Side-chain requirements of a minibinder against the thioesterase YbgC

A surface that places a β-strand edge beside a helix poses two chemical problems at once. A binder must meet the exposed backbone with hydrogen bonds of suitable geometry, while fitting side chains against a neighbouring mixture of aliphatic, aromatic and charged groups. Such a site was examined on the acyl-CoA thioester hydrolase YbgC from unclassified Lentisphaerota, using a 63-residue minibinder. All structures and changes in binding were predicted computationally, and none was confirmed by measurement.

Target sequence, possibly one domain of the protein: MTAHKTHLIYDVPYADVDMMGFVYYAHYLVYFERARSQMLAEMAYPYWEMEKQGFGLPVIEAHVEYKAPATYGDRLDIYAAAAWIKPVRLQINCEVYRAGALLASGHTVHCCVDMKRKRPTRLPDAFIAACGGLTAAGGGAATTD

Starting binder: MIFLFSNKKEKAIIKKDGITIEIQRNGDGSISFRISGTSDGEAITRENLIFAEELAEEYFFRR

Folding the sequences together gives this model.
């Protein structure tokens, strides 16, 4: 278990589904983004706070495994948690469930960037602490591959 | 844009605009999708993420 795990409840609207009533699979990365945004806000680092402090967390890698479709009216349980954190990078894992059944899982890898200089920079110490501290060497890296 | 796959484990690799997209149909029928920058640490733009999401949708549902 990571130090912080976010739970987002999301009711699937008609806007998310195709003519067959299934959620477009591309929407799962949007669900991941929603859960990630909530996780960061719960850590006291909503995106506007990062912007105020002059750093960003652009995505440098994403991975999704699509297991089963969702449909309109489904209530989704979406989880996000930091999988590992290094001085300049972190991975955030996400899972999407419906009534306990896994529909999709995946992750994003982020690089901390000084937004003025557009160059990699160390994550703030308070951010690292909110994630439970740096991941030990050799732990957690590339866990989904 | 060219992608190729085989019947055993369908996999497509697409390289465009500085990103690499890998899509794979697994033995259990699930679809694996991976996107990364061609250079290590290269940020993936929102436009490229949207493109990759749309491509994953086409691969899974329209194939």
């Amino acid at each position: 278990m990571t130090a912080h795990k976010t739970h987002l409840i999301y009711d699937v609207p008609y806007a998310d589904v195709d003519m067959m009533g299934f959620v477009y699979y591309a929407h799962y990365l949007v669900y991941f983004e929603r859960a990630r945004s909530q996780m960061l806000a719960e850590m006291a680092y909503p995106y506007w706070e990062m912007e105020k402090q002059g750093f960003g967390l652009p995505v440098i890698e994403a991975h999704v495994e699509y297991k089963a479709p969702a449909t309109y009216g489904d209530r989704l349980d979406i989880y996000a948690a930091a999988a590992w954190i290094k001085p300049v990078r972190l991975q955030i894992n996400c899972e999407v469930y419906r009534a306990g059944a896994l529909l999709a899982s995946g992750h994003t890898v982020h690089c901390c960037v000084d937004m003025k200089r557009k160059r990699p920079t160390r994550l703030p110490d308070a951010f690292i602490a909110a994630c439970g501290g740096l991941t030990a060497a050799g732990g957690g890296a590339a866990t989904t591959d | 844009m060219i992608f190729l796959f085989s019947n055993k484990k369908e996999k497509a690799i697409i390289k465009k605009d500085g990103i690499t997209i890998e899509i794979q149909r697994n033995g259990d029928g699930s679809i694996s999708f991976r996107i990364s920058g061609t250079s290590d640490g290269e940020a993936i733009t929102r436009e490229n993420l949207i493109f990759a999401e749309e491509l994953a949708e086409e691969y899974f549902f329209r194939r």

In the starting model, the binder's fourth strand paired with the target strand through backbone hydrogen bonds from I31, F33 and I35 to target Y66, V64 and A62. The following loop reached target P58, V59 and R89, and the binder's helix lay against target Y24, Y25, A26, L29 and E33. Each variant carried one new mutation in the binder and was compared with its parent, the best design up to that point.

The L49I mutation altered a helix leucine that only grazed target V59. Relative to the parent, it seemed to leave predicted complex formation unaffected, and it was not kept. The isoleucine brushed target L29 instead, so one marginal hydrophobic contact had apparently been exchanged for another.

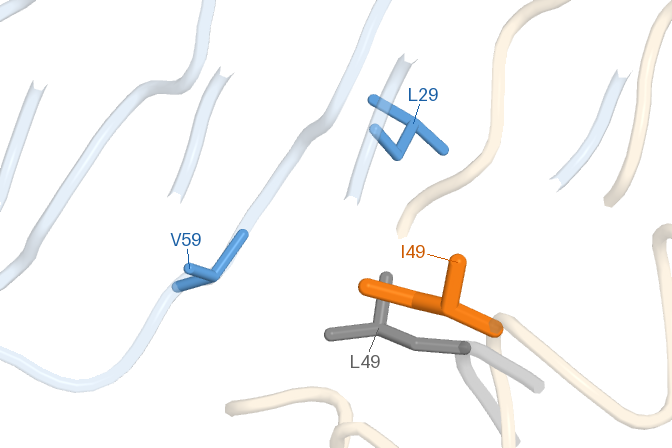
L49I beside target L29 and V59, with the old side chain in gray, the new one in orange and target residues in blue. Only one of the repeated predictions is pictured each time, with dashes for its possible hydrogen bonds; the description keeps to bonds found in a majority of the models.

G41W replaced a loop glycine that lay at the fringe of target I60 and R89. The mutation was predicted to worsen binding greatly, and the variant could not be placed on the target with confidence. The loop may have lacked room for an indole ring, or may have needed a backbone conformation that glycine adopts most easily.

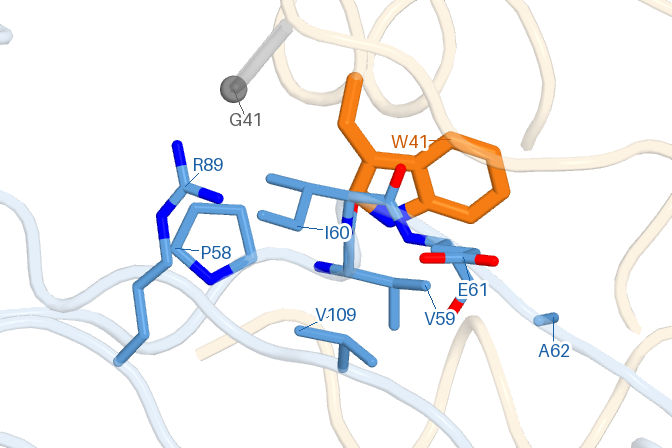
G41W laid onto the earlier design's pose, with target P58 to A62, R89 and V109.

F60L shortened a helix residue whose ring rested on target Y25. Versus the parent, this variant was computed to be about an equally good binder, and it was not adopted. The leucine made no lasting contact with the target, which suggested that this aromatic pairing contributed little.

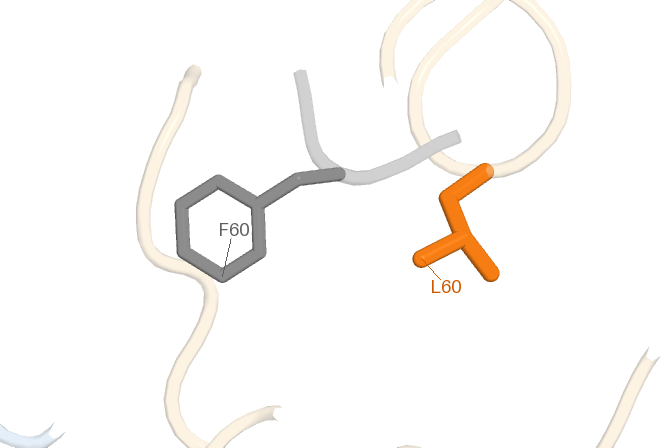
F60L, with the old binder laid onto the new pose and no target residue near enough to be drawn.

G37E added an acidic side chain to the pairing strand, where glycine had made only glancing contact with target I60. In the model, the variant engaged the target less strongly than the parent did. No reliable pose emerged, but a carboxylate would plausibly be a bulky and poorly solvated neighbour for that isoleucine.

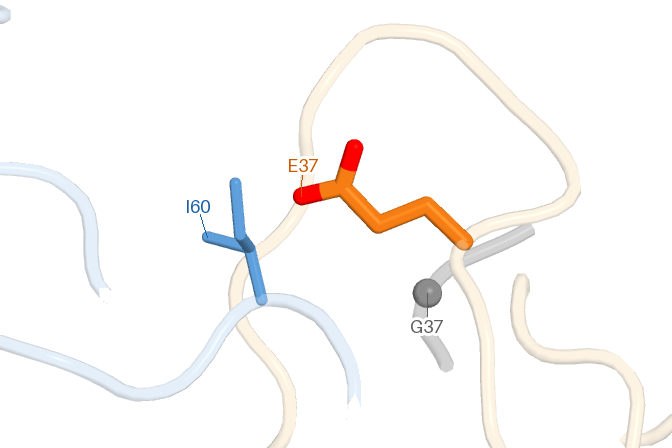
G37E near target I60.

I31K changed a strand residue that lay against target Y66 and shared a backbone hydrogen bond with it. Predicted binding was greatly enhanced, and the variant became the parent. The lysine kept both interactions, and also packed against and hydrogen-bonded to target Y25. Elsewhere, binder G37 gained a backbone hydrogen bond to target I60, and binder F33 traded side-chain contact with target V64 for target L29. Lysine probably suited the two tyrosines because its long methylene chain could lie along their rings while its amino group remained available to polar partners.

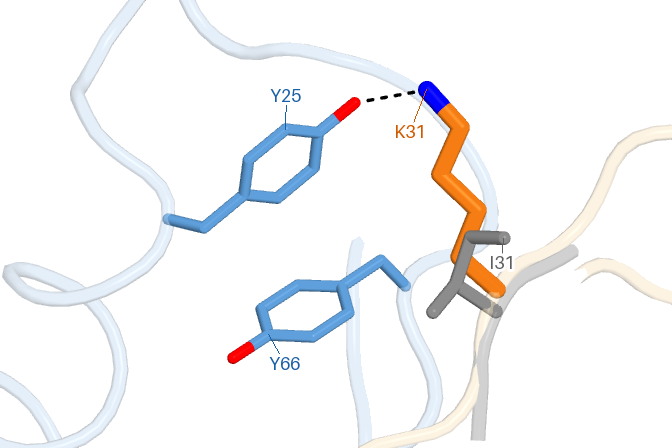
I31K with target Y25 and Y66.

On the I31K parent, S32R replaced a strand serine that hydrogen-bonded to target E65. The mutation seemed to disfavor complex formation strongly in the prediction. The arginine nevertheless formed a salt bridge with E65 and lay against both it and target H63. These contacts did not explain the loss, although ordering a long, flexible side chain may have cost more than the ion pair returned.

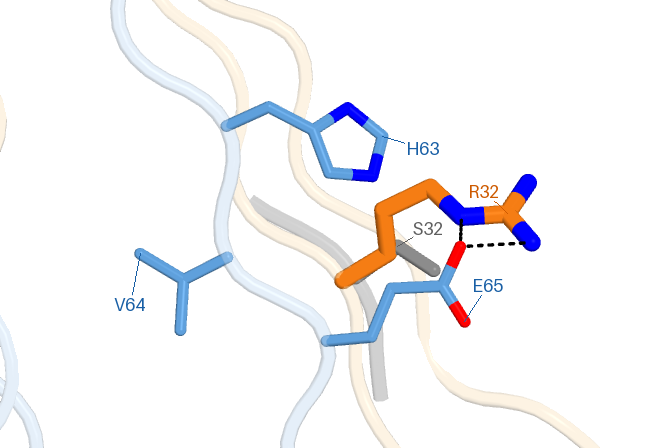
S32R with target H63, V64 and E65.

E57D removed a methylene from a helix glutamate that touched target Y24 and Y25 and hydrogen-bonded to the backbone of target Y25 and A26. It was expected to worsen binding. The aspartate kept these interactions and added packing on A26, while binder I44 lost contact with target E61. Reaching the same backbone groups with a shorter side chain may have pulled the binder slightly out of position.

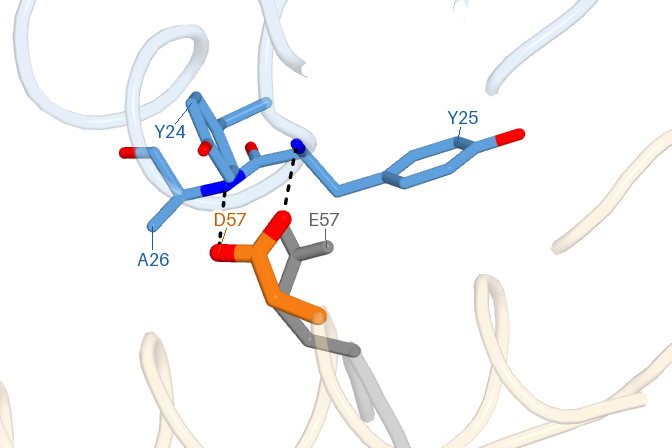
E57D with target Y24, Y25 and A26.

F33M altered a strand residue whose ring contacted target L29 and Y66 and whose backbone paired with target V64. This variant was predicted to be a stronger binder than the parent, and I31K/F33M was carried forward. The methionine kept the V64 hydrogen bond and the Y66 contact but left L29. In the binder's helix, L49 now packed against target L29 and V59, and E53 hydrogen-bonded to the L29 backbone. A slimmer, more flexible side chain had probably let the helix settle closer. The gain came even though binder K31 lost its interactions with target Y25 and binder S32 lost its hydrogen bond to target E65.

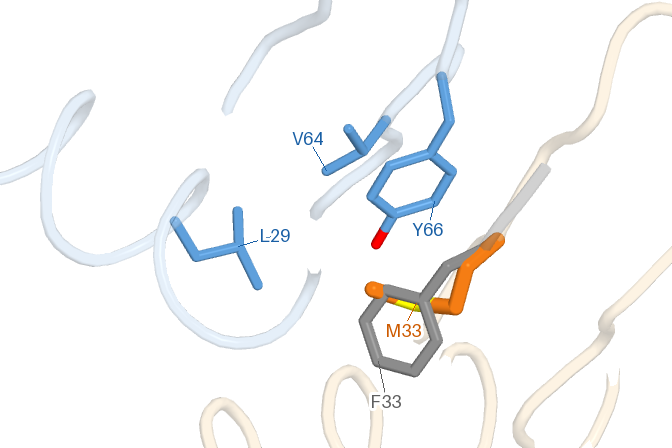
F33M with target L29, V64 and Y66.

E53A truncated a helix glutamate that packed against target A26, Y28 and L29 and hydrogen-bonded to the L29 backbone and to target Y66. The modelled variant engaged the target about as strongly as the parent, which was retained. The alanine touched target Y25 and A26. Binder I50 gained contact with A26 and K31 regained its hydrogen bond to Y25, while K31, L49 and F61 each lost a packing contact. The glutamate's hydrogen bonds may have done little more than repay the cost of burying its charge.

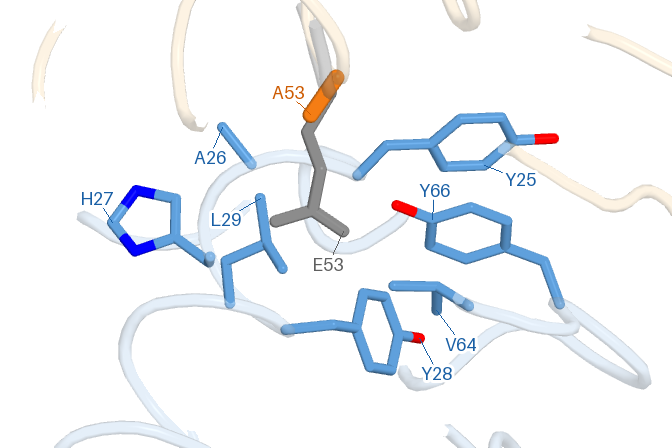
E53A with target Y25 to L29, V64 and Y66.

E57P replaced the helix glutamate that, in this parent, touched target Y24, hydrogen-bonded to the target Y25 backbone and sat near the like charge of target D18. Predicted binding was sharply diminished. The proline held no consistent contact with the target, and binder F61 and S36 lost their packing on target Y25 and E61, respectively. Proline could not supply the hydrogen bond and probably distorted the helix, outweighing any relief of charge repulsion.

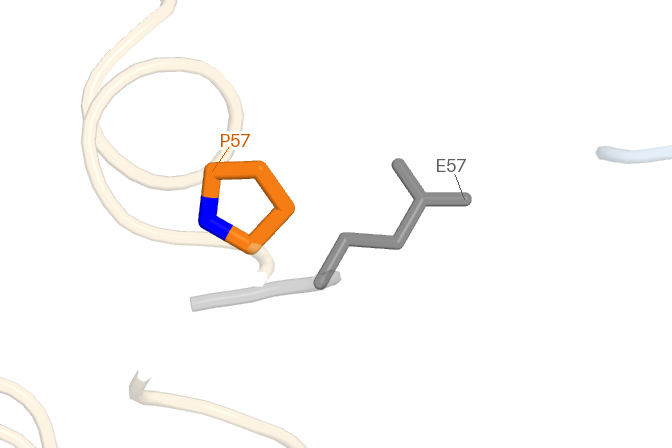
E57P, with the old binder laid onto the new pose and no target residue within drawing range.

G37M placed a hydrophobic side chain on the strand glycine that skimmed target I60. Relative to the parent, it was computed to disfavor complex formation strongly. The methionine packed on I60 and made a backbone hydrogen bond with it, but the salt bridge between binder D40 and target R89 was lost. Since glutamate had also been unfavorable here, the likely problem was the presence of a sizeable side chain, which may have displaced the following loop.

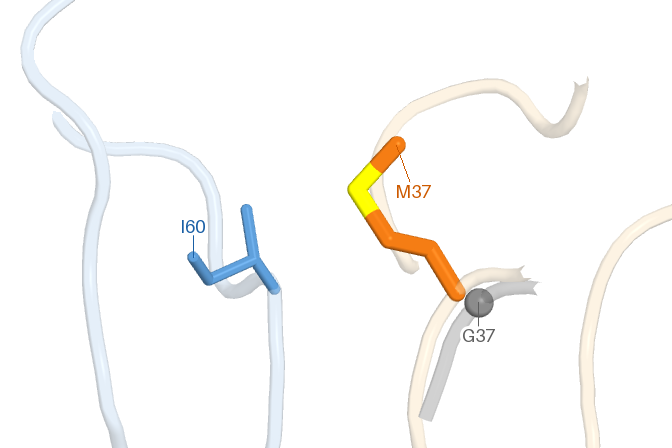
G37M next to target I60.

K8T changed a loop lysine that had no persistent contact with the target. It tended to leave predicted binding alone and was not kept. The threonine likewise stayed clear of the target, as expected for a position outside the interface, although binder K31 lost its packing on target Y66.

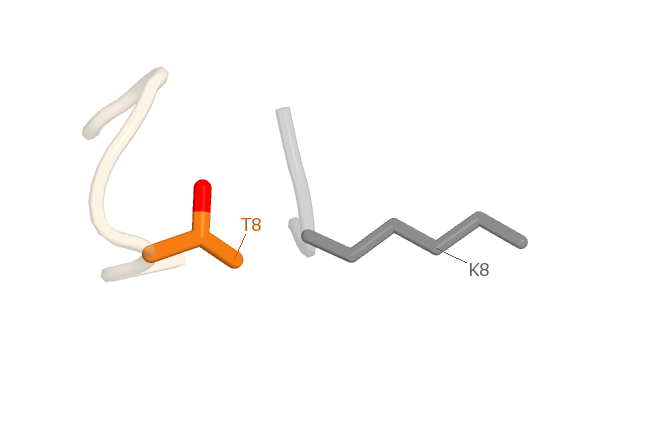
K8T, with the old binder laid onto the new pose and no target residue close enough to show.

I35E introduced a charge at the strand isoleucine that both packed on target A62 and paired with its backbone. The variant was predicted to be a much weaker binder, and no dependable pose was obtained. A carboxylate would probably have been stripped of water in this nonpolar spot, and glutamate also favors strand conformations less than isoleucine does.

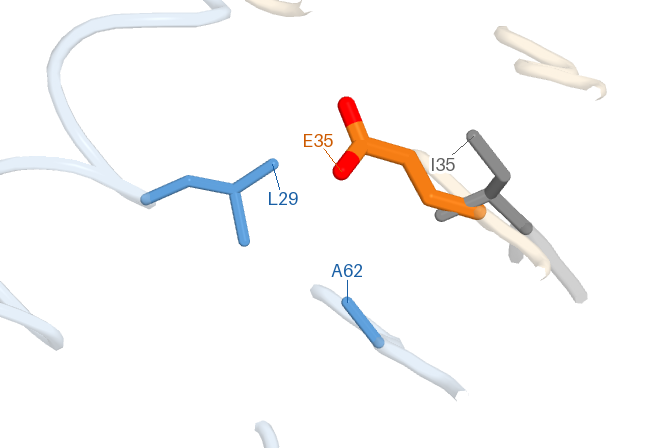
I35E with target L29 and A62.

L49I was revisited in the I31K/F33M parent, where the leucine packed against target L29 and V59. In the model, this variant engaged the target less strongly than the parent did. The isoleucine only grazed L29, and binder A43, I44 and E53 lost interactions with target P58, I60 and L29, respectively. A substitution that had been neutral earlier probably became costly because the leucine had since acquired a close fit that a β-branched isomer could not reproduce.

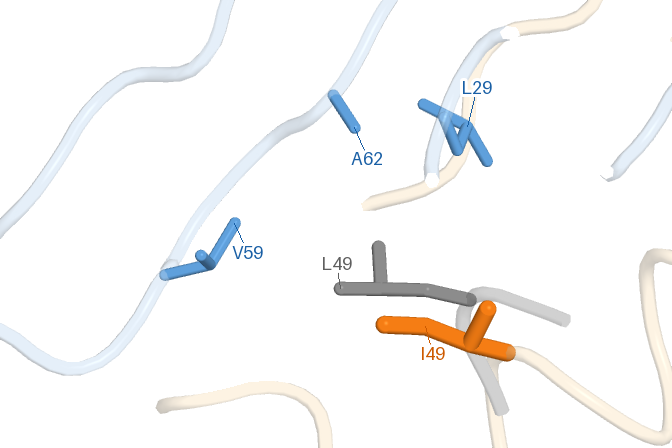
L49I in the I31K/F33M background, with target L29, V59 and A62.

L49V put a smaller residue in the same helix position, in place of the leucine bridging target L29 and V59. Computed binding was diminished. The valine scarcely reached L29, and binder I35, A43 and I44 lost their packing on target A62, P58 and I60. Both β-branched residues thus appeared to lack the reach of leucine, and neither was rescued by the return of the hydrogen bond from binder K31 to target Y25.

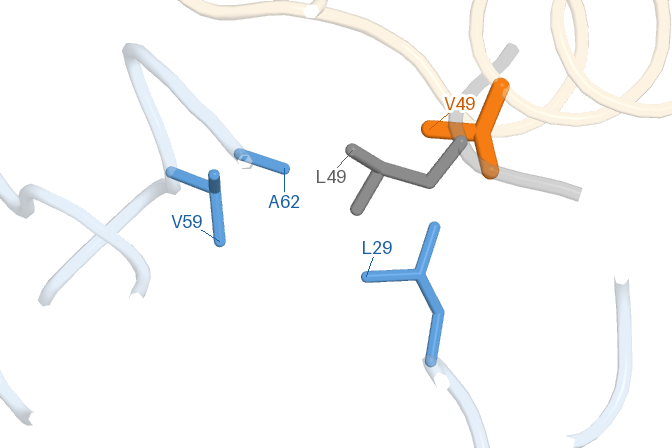
L49V with target L29, V59 and A62.

G41M added a flexible side chain to the loop glycine bordering target I60 and R89. It seemed to disfavor predicted complex formation. The methionine reached target C111 and P120, and binder D40 gained a backbone hydrogen bond to R89, but these additions brought no net benefit. Together with G41W, this suggested that the loop preferred the small size or conformational freedom of glycine.

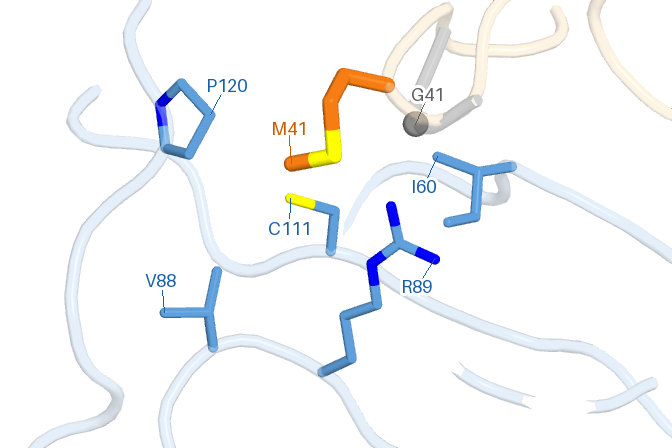
G41M with target I60, V88, R89, C111 and P120.

I35R substituted a long, basic residue for the strand isoleucine lying on target A62. The mutation was expected to worsen binding severely, and the complex could not be modelled with confidence. Charges of both signs had now been unfavorable here, consistent with a need for a compact hydrophobic side chain.

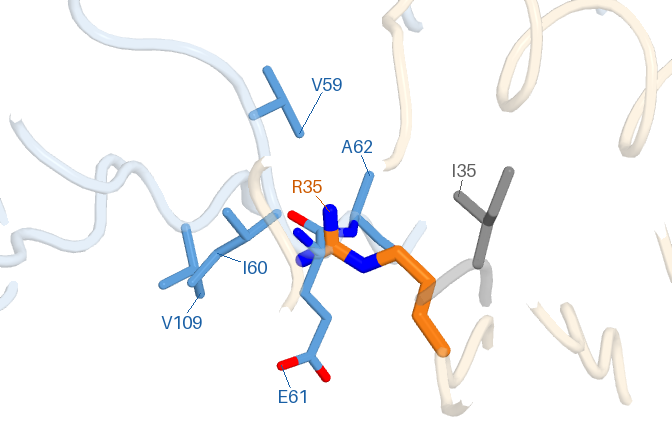
I35R laid onto the earlier design's pose, with target V59 to A62 and V109.

E53F placed an aromatic ring where the helix glutamate had contacted target A26, Y28, L29 and Y66. Versus the parent, the variant was predicted to be the weaker binder. The phenylalanine lay against target Y25, A26 and L29 without either hydrogen bond. Binder R46 lost its salt bridge to target E33, and binder I35 and A43 lost contact with target A62 and P58. Because alanine had been tolerated, the ring's bulk was a likelier cause than the missing hydrogen bonds.

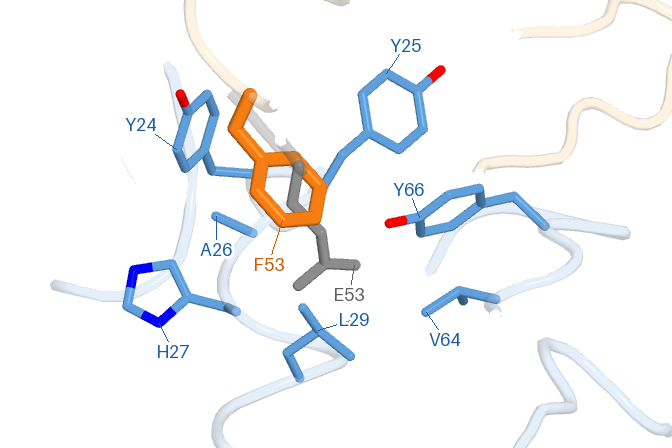
E53F with target Y24 to H27, L29, V64 and Y66.

E53H exchanged the same glutamate, with its hydrogen bonds to target L29 and Y66, for a smaller, polar ring. The modelled variant engaged the target far less strongly than the parent did. The histidine packed on target A26 and L29 but formed neither bond, and binder A43 and L49 lost contact with target P58 and V59. It may have combined an awkward rigid shape with unsatisfied polar atoms, although the contacts did not establish why it fared worse than phenylalanine.

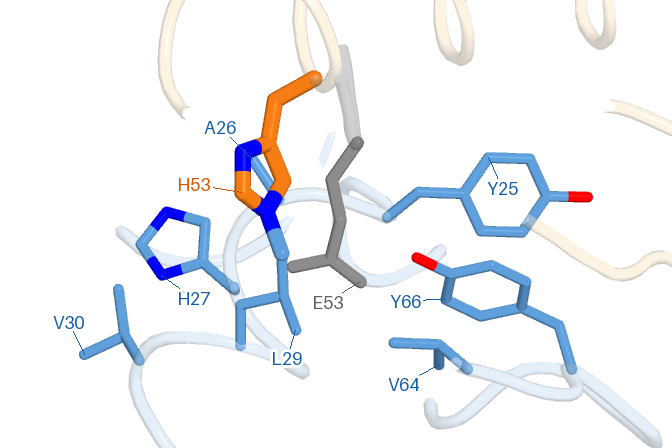
E53H with target Y25 to H27, L29, V30, V64 and Y66.

The best design overall was I31K/F33M, which had a confidently modelled interface and was predicted to bind far better than the starting binder.

Final binder: MIFLFSNKKEKAIIKKDGITIEIQRNGDGSKSMRISGTSDGEAITRENLIFAEELAEEYFFRR

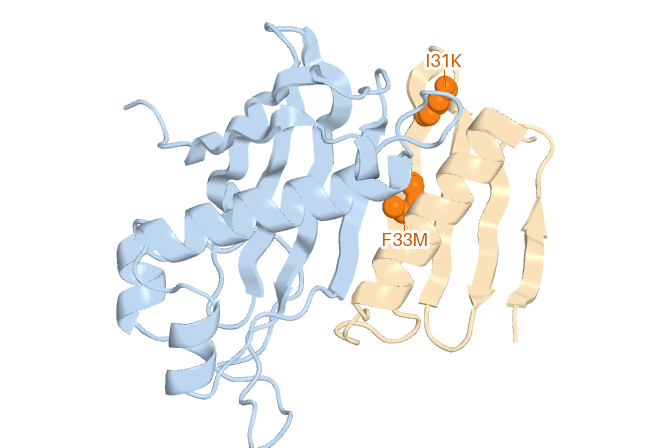
The whole final complex, with the target in pale blue, the binder in pale orange and the side chains that differ from the start as orange spheres.

Taken together, the predictions favored a binder that paired its backbone with target Y66, V64, A62 and V59 through positions 31, 33, 35 and 44. Along the binder's strand, they favored lysine at 31 beside target Y66, a flexible methionine rather than a ring at 33, the small serine at 32 and the hydrophobic isoleucine at 35. In the helix, they favored leucine at 49 to span target L29 and V59, glutamate or alanine at 53, and a full-length glutamate at 57 to reach the target Y25 backbone. Binder positions 8 and 60 tolerated the substitutions tried, whereas the salt bridges from D40 and R46 to target R89 and E33 were present but never tested directly.

The predictions disfavored replacing the binder's glycines at 37 and 41 with large side chains, as well as arginine at 32, charge at 35, β-branching at 49 once the helix was closely packed, rings at 53, and aspartate or proline at 57. Several variants gained contacts yet lost predicted affinity, so the models appeared to favor side chains that let the strand, loop and helix sit on the target together.